# Tuning a minibinder against a pRiA4b Orf3-like protein

The target is a plasmid pRiA4b Orf3-like domain-containing protein. Its binding site is built mostly from loops, where acidic side chains mix with aromatic and aliphatic ones. The binder is a helical miniprotein of 68 residues.

Target sequence: MYQLKITIRDSKPPIWRRVLVPEQIPFSELHAVIQLAFGWNDEHLYMFEKGRKGDPGSEYRVWGEDESMGNAAITPLWAALQNDGDKLVYTYDFGDWWDCVIVLEKQTHDTSNQPISCLRGKGTTPVENSGGLHGYNELLLQARESDNPEQAEIHNFLMLDIERRVYDLSSINDRLQALN

Starting binder: RYRSAARELLARANRFPGKSPRDAAFLAEARFFLRRIIAEPGDSAVSPRLRRHFRSVVRRILRFFDSN

This is the structural model for those sequences.
Amino acid sequence: MYQLKITIRDSKPPIWRRVLVPEQIPFSELHAVIQLAFGWNDEHLYMFEKGRKGDPGSEYRVWGEDESMGNAAITPLWAALQNDGDKLVYTYDFGDWWDCVIVLEKQTHDTSNQPISCLRGKGTTPVENSGGLHGYNELLLQARESDNPEQAEIHNFLMLDIERRVYDLSSINDRLQALN
Amino acid sequence: RYRSAARELLARANRFPGKSPRDAAFLAEARFFLRRIIAEPGDSAVSPRLRRHFRSVVRRILRFFDSN
């Protein structure tokens, strides 16, 4: 089992989920775990990146759904994550560019058949289709402007899927049971 | 008429040259979403969520075209 910490890049305060997953699952299943843990709707393209693009000293590898990428549906996590501290970048939605940094925190070889689960987390996930972290933060500011004629519409948009986007460990784990 | 608008935008996205890897990625995302709208069956289950998604994505696509 891999213990992964998944953090929305540049979130302040940090928005993150810590999950336990088998190392043999494909990247497409890790994508499903991330979607359920953050409460997103799986309505956009995604990819996982190892290394730094354009850095000759770093082996750059990417997995996703495009034919030019490694096949996320069949490539197991251990092909990219091998040592504690190893990192990946997950990108969801190539318009809004939700980057998440994934850190392999530790490996457990417990043979007790532990389920895919969330162990802990923090922060409310930004609503998708809001323009990335920057656009989301701008909408939050606009929702607070008392003289904004669009205030009610912006508030209603920001409240979409809020029940799944707030951090609630039991709710997250109830959703993750679909993967077990 | 979400489908006819989506077909028109998809045709335009298919002709638009990606100037950078980031623009190419955005166009891939736009095509993915638009194809999904075109393939939606009969609108019998069209929710307010899908309508809000379409409107938001269309605004982002049009802003991208206007910026390039």

The binder's second helix lies across two target loops, one carrying E43, H44 and L45, the other running from D93 to W97. Its third helix adds salt bridges, from R49 to target D161 and from R60 to target D96.

All structures and outcomes here are computed predictions, so real binding may differ. Each mutant is made from, and compared with, the best design so far, called the baseline.

## E to D at position 29

With E to D at position 29, the design ranks far higher and becomes the baseline. This second-helix residue sits between the two target loops. Both acids hydrogen-bond to target H44 and the backbone of L45, and both rest against D93 and F94.

Aspartate, one carbon shorter, gives up a hydrogen bond to the F94 backbone. Meanwhile, binder F33 meets target E43 and H44, and binder R36 bonds to the backbone of target D42. The shorter side chain may let the helix settle more snugly against that loop.

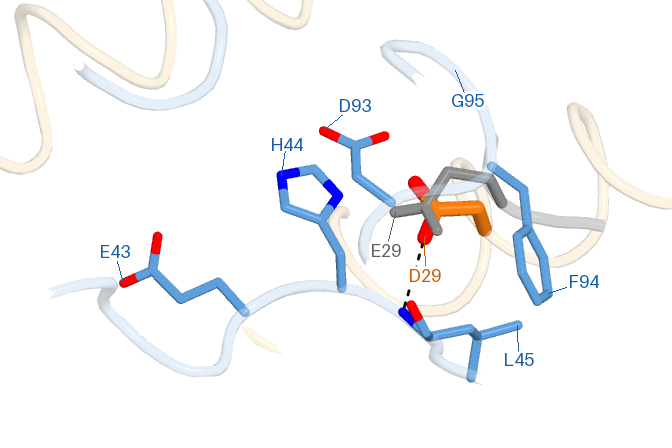
E to D at position 29, with the old side chain gray, the new one orange, and target residues including H44, L45, D93 and F94 blue. Each close-up shows one of several predicted models, with close polar atoms joined by dashes; a bond that most other predictions lack is treated as absent in the text.

## F to H at position 32, R to K at position 36

Predicted affinity rises with F to H at position 32 and R to K at position 36, and both are kept. On the second helix, histidine holds the old ring's contacts with target H44 and L45 but no longer touches E43. Lysine, like arginine, lies against target E43 and bonds to the D42 backbone, keeping a positive charge beside an acidic loop. These contacts do not explain the gain, and neither replacement can claim it alone.

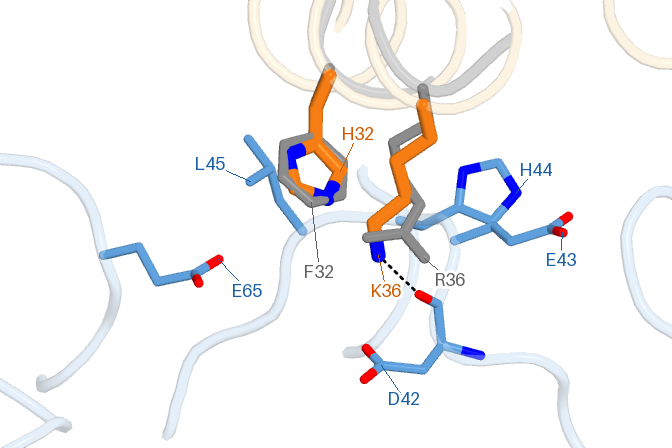
F to H at position 32 and R to K at position 36, beside target D42, E43, H44 and L45.

## H to F at position 32, R to H at position 52

H to F at position 32 with R to H at position 52 is predicted to be harmless but no help, so the baseline stays. Phenylalanine regains contact with target E43, while histidine on the third helix touches target L160, as arginine does. Either ring seems acceptable at position 32, although the replacements could be offsetting each other.

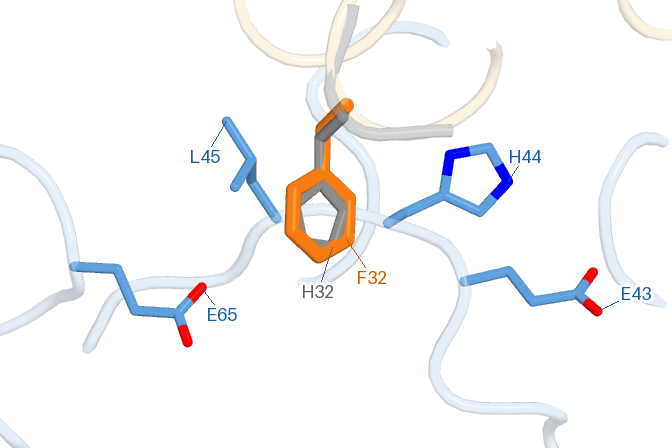
H to F at position 32, near target E43, H44 and L45.

## A to K at position 28, D to K at position 29

A to K at position 28 and D to K at position 29 make a mutant far less likely to bind, by the model, and it is dropped. In the baseline, binder A28 only grazes target L45, while binder D29 hydrogen-bonds to target H44 and nearby backbone.

The mutant cannot be placed reliably, so its contacts are unknown. Lysine might look attractive near target D93, but it is long and cannot accept hydrogen bonds as aspartate does. That is a plausible cause, though position 28 may share the blame.

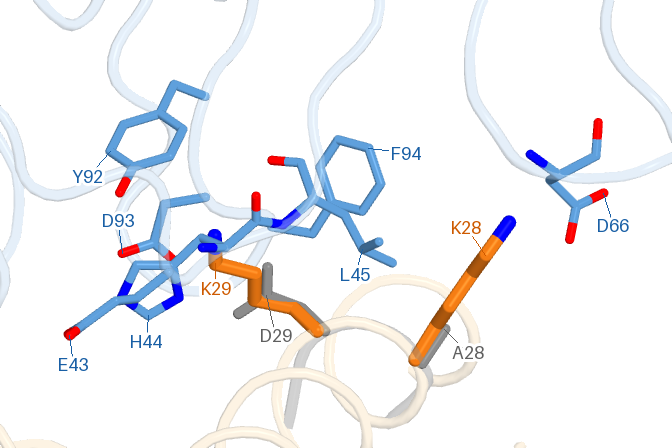
A to K at position 28 and D to K at position 29, laid onto the baseline's pose near target H44, L45, D66, D93 and F94.

## A to I at positions 25 and 28

Replacing A with I at both positions 25 and 28 is predicted to diminish binding sharply, and neither is kept. Binder I25 touches target F94, as alanine does, and binder I28 makes fuller contact with target L45.

Binder D29 loses a bond to the target F94 backbone that the current baseline has, but the first mutant lacks it too and fares well. Isoleucine branches close to the backbone and favors helices less than alanine, so it may disturb how the second helix sits.

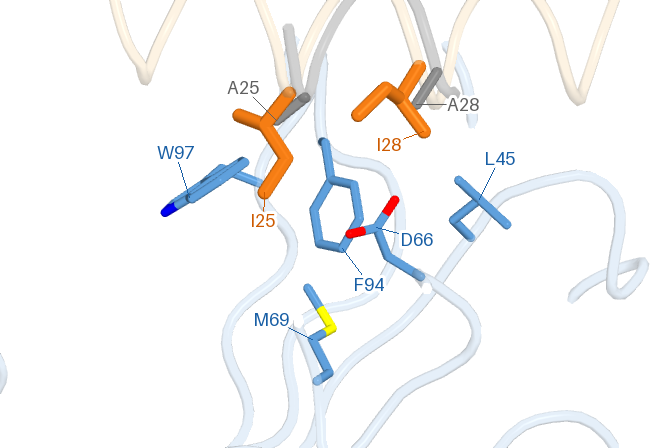
A to I at positions 25 and 28, with target L45, M69, F94 and W97.

## R to F at position 22, R to Y at position 49

Predicted affinity falls steeply with R to F at position 22 and R to Y at position 49, so both arginines remain. In the baseline, binder R22 just brushes target W97, whereas binder R49 lies against target L160 and forms a salt bridge with D161. No trustworthy arrangement emerges for the mutant. Removing positive charges that face an acidic site, including that bridge, is a likely cost.

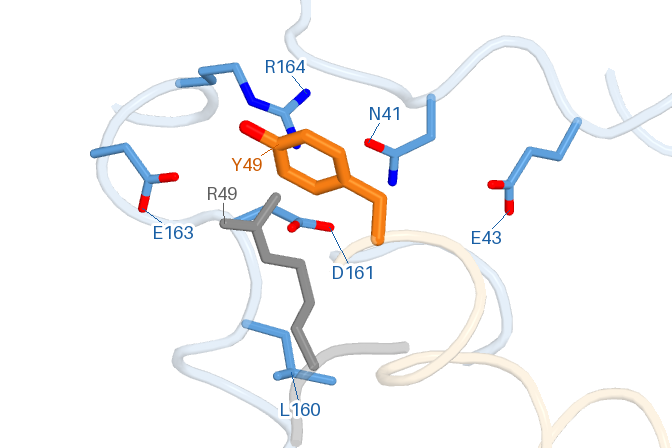
R to Y at position 49, laid onto the baseline's pose near target N41, L160, D161 and R164.

## K to H at position 36, S to Y at position 56

The mutant with K to H at position 36 and S to Y at position 56 ranks about the same and is set aside. Histidine trades a hydrogen bond to the target D42 backbone for one to E43. On the third helix, tyrosine gives up serine's bond to the target N129 backbone, stays against F157, reaches L139 and bonds to E153. A wider footprint brings no net gain here.

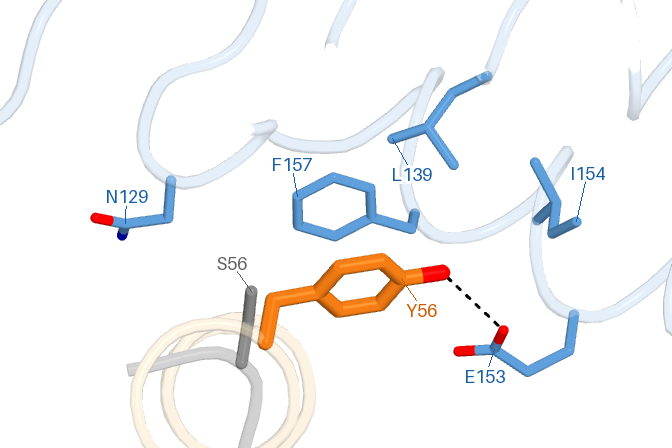
S to Y at position 56, among target N129, L139, E153 and F157.

## A to L at position 5

A to L at position 5 leaves predicted affinity essentially unchanged and is not adopted. The position lies on the first helix, where neither side chain makes lasting contact with the target.

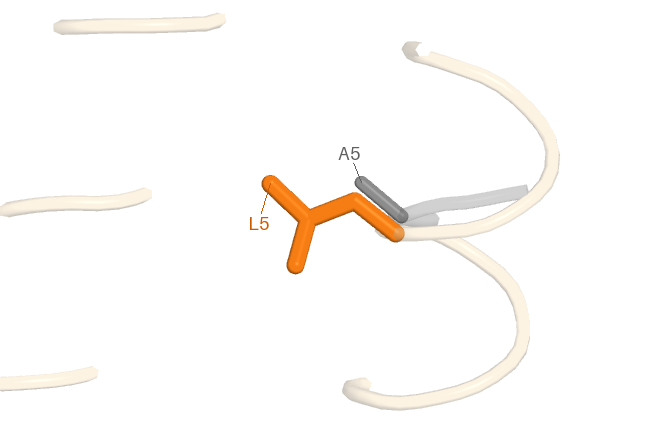
A to L at position 5, with no target residue close enough to draw.

## F to Y at position 26, R to E at position 49, R to K at position 60

Together, F to Y at position 26, R to E at position 49 and R to K at position 60 are predicted to be harmful, and the baseline holds. Tyrosine keeps contact with target G95 and adds F94. Lysine preserves the salt bridges to target D93 and D96 and adds a hydrogen bond to N129.

The charge reversal is the main suspect: binder E49 loses the bridge to target D161 and only skims the surface. Binder R52 picks up D161 instead, but the second helix loses some contact with target E43 and H44.

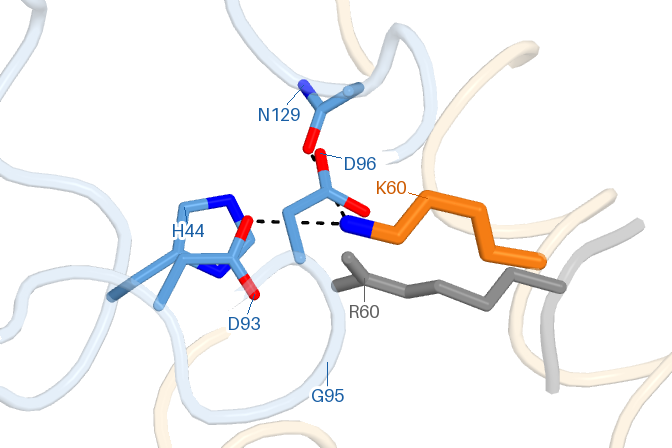
R to K at position 60, beside target D93, G95, D96 and N129.

## A to F at position 28

On its own, A to F at position 28 ranks far lower and is discarded. Where alanine hardly reaches target L45, phenylalanine presses against both L45 and target D66. A rigid, nonpolar ring may fit poorly here, or may shield that acid from water without offering it a partner.

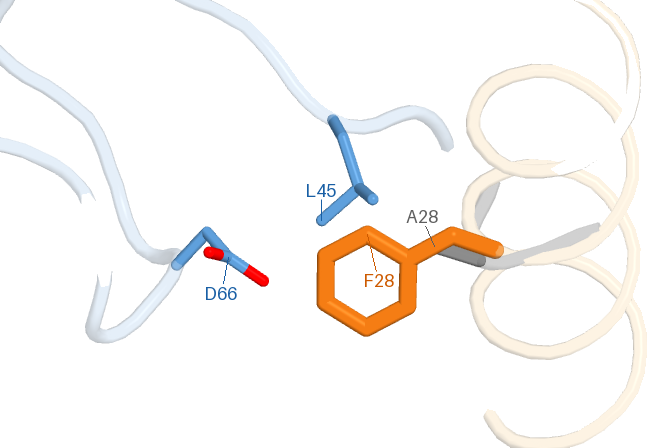
A to F at position 28, next to target L45 and D66.

## R to G at position 1, A to L at position 25, F to Y at position 33

R to G at position 1, A to L at position 25 and F to Y at position 33 are jointly predicted to boost binding, and all enter the baseline. Position 1 has no stable target contact either way. Leucine extends from target F94 to W97, a good match of nonpolar surfaces. Tyrosine keeps phenylalanine's contacts with target E43 and H44.

Elsewhere, binder R52 gains a salt bridge to target E153 and contacts with N156 and F157, while binder D29 loses its bond to the target F94 backbone. The added packing and bridge may explain the gain, but no single replacement can take the credit.

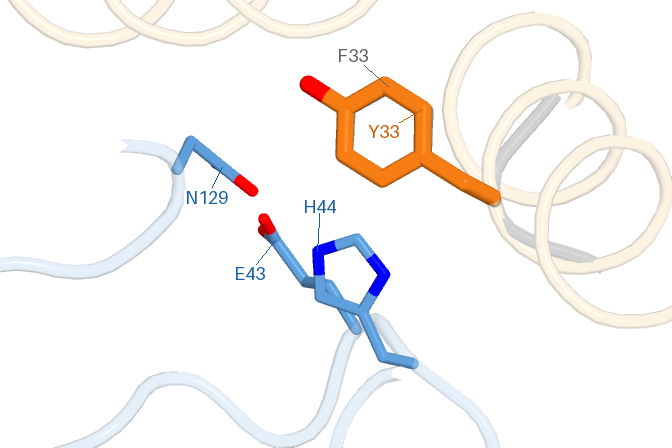
F to Y at position 33, with target E43, H44 and N129.

## P to G at position 21, A to L at position 28

With P to G at position 21 and A to L at position 28, the design is about as likely to bind, by the model, and neither is carried forward. Position 21 makes no lasting contact before or after. Leucine touches target D66 in place of alanine's faint contact with L45. Position 28 can evidently hold a larger residue in this setting, so shape and surroundings may matter more than size alone.

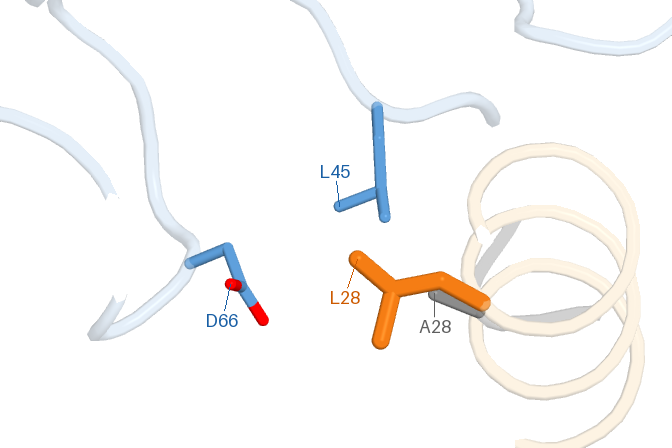
A to L at position 28, near target L45 and D66.

## D to E at position 29

Predicted affinity falls with D to E at position 29, so aspartate stays. Glutamate retains the same partners and adds a hydrogen bond to the target F94 backbone, but binder Y33 loses contact with target E43. This mirrors the first mutant and suggests that the seating of the helix matters more than the extra bond.

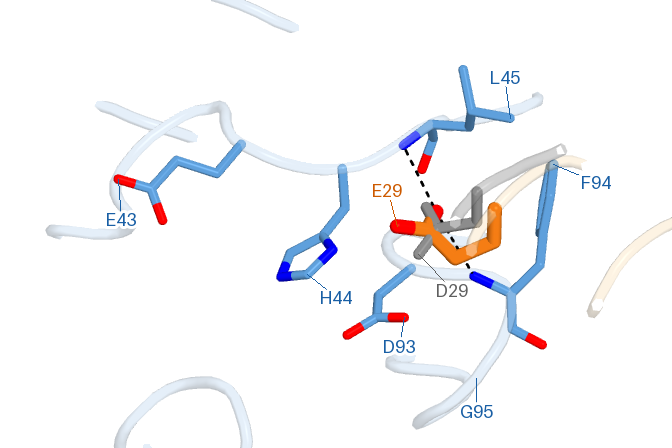
D to E at position 29, among target E43, H44, L45, D93 and F94.

## D to A at position 66

D to A at position 66 of the binder is predicted to be neutral, leaving the baseline as it is. Near the end of the third helix, neither residue has a steady partner on the target.

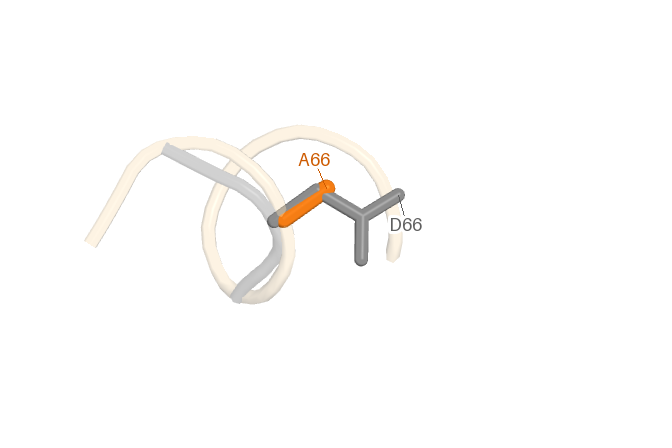
D to A at binder position 66, with no target residue near enough to show.

## Y to F at position 33, R to F at position 49

Combining Y to F at position 33 with R to F at position 49 gives a mutant that ranks lower and is not kept. Either ring at position 33 lies against target E43 and H44. Binder F49 touches target N41 and E43, without arginine's hydrogen bond to N41 or bridge to D161.

Binder R52 also loses its bridge to target E153, and binder H53 its bond to target D161. The loss probably reflects this weakened polar network along the third helix.

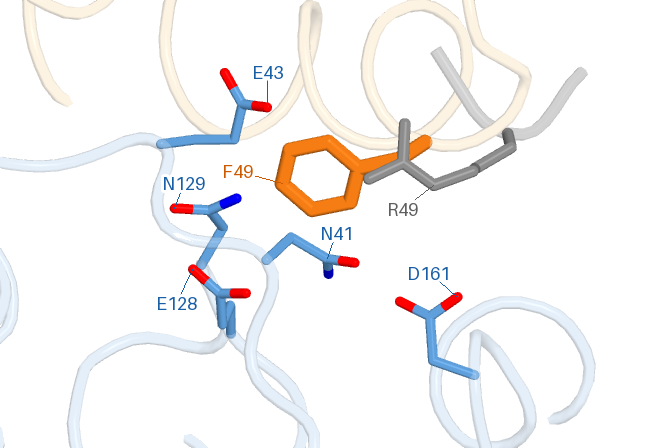
R to F at position 49, with the old binder laid onto the new pose near target N41, E43 and D161.

## F to Y at position 26, R to Y at position 49, R to N at position 52

F to Y at position 26, R to Y at position 49 and R to N at position 52 are predicted to diminish binding, and none is retained. Position 26 touches target G95 as before. Binder Y49 still bonds to target N41 but cannot form a salt bridge with D161. The shorter binder N52 loses the bridge to target E153 and scarcely reaches F157 and L160. Lost charge pairing is again a reasonable explanation.

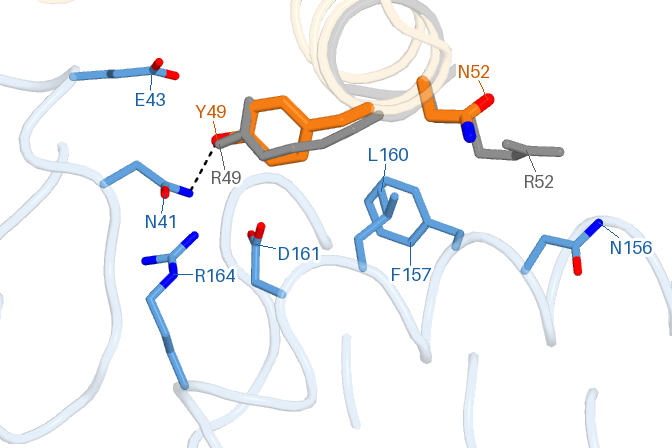
R to Y at position 49 and R to N at position 52, with target N41, F157, L160 and D161.

## What this target wants from a binder

The best design ranks far higher than the start. It carries R to G at position 1, A to L at position 25, E to D at position 29, F to H at position 32, F to Y at position 33 and R to K at position 36.

Final binder: GYRSAARELLARANRFPGKSPRDALFLADARHYLRKIIAEPGDSAVSPRLRRHFRSVVRRILRFFDSN

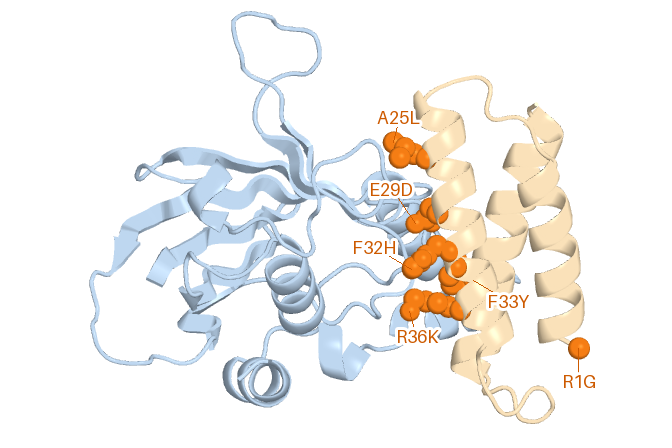
The final complex, with the target pale blue, the binder pale orange and side chains that differ from the start as orange spheres.

On the binder's second helix, the predictions favor a short hydrogen-bond acceptor at position 29, facing target H44 and the L45 backbone. Aspartate beats glutamate in both directions, making this the best-supported preference. Around it, nonpolar L25 and F26 cover target F94, G95 and W97, rings at positions 32 and 33 flank target H44, and K36 meets target E43. The evidence for these comes only from combined replacements.

On the third helix, the predictions favor positive side chains paired with target acids: R49 with D161, R52 with E153, and R60 with D93 and D96. Binder H53 and S56 add hydrogen bonds around target N129. Every mutant lacking R49 ranks lower, although each also carries other replacements.

The changes to avoid, by the model, are lengthening position 29, removing the positive charge at position 49, putting phenylalanine at position 28, and pairing isoleucines at positions 25 and 28. Alanine is a safe choice at position 28, and replacements away from the interface, at binder positions 5 and 66, make little predicted difference.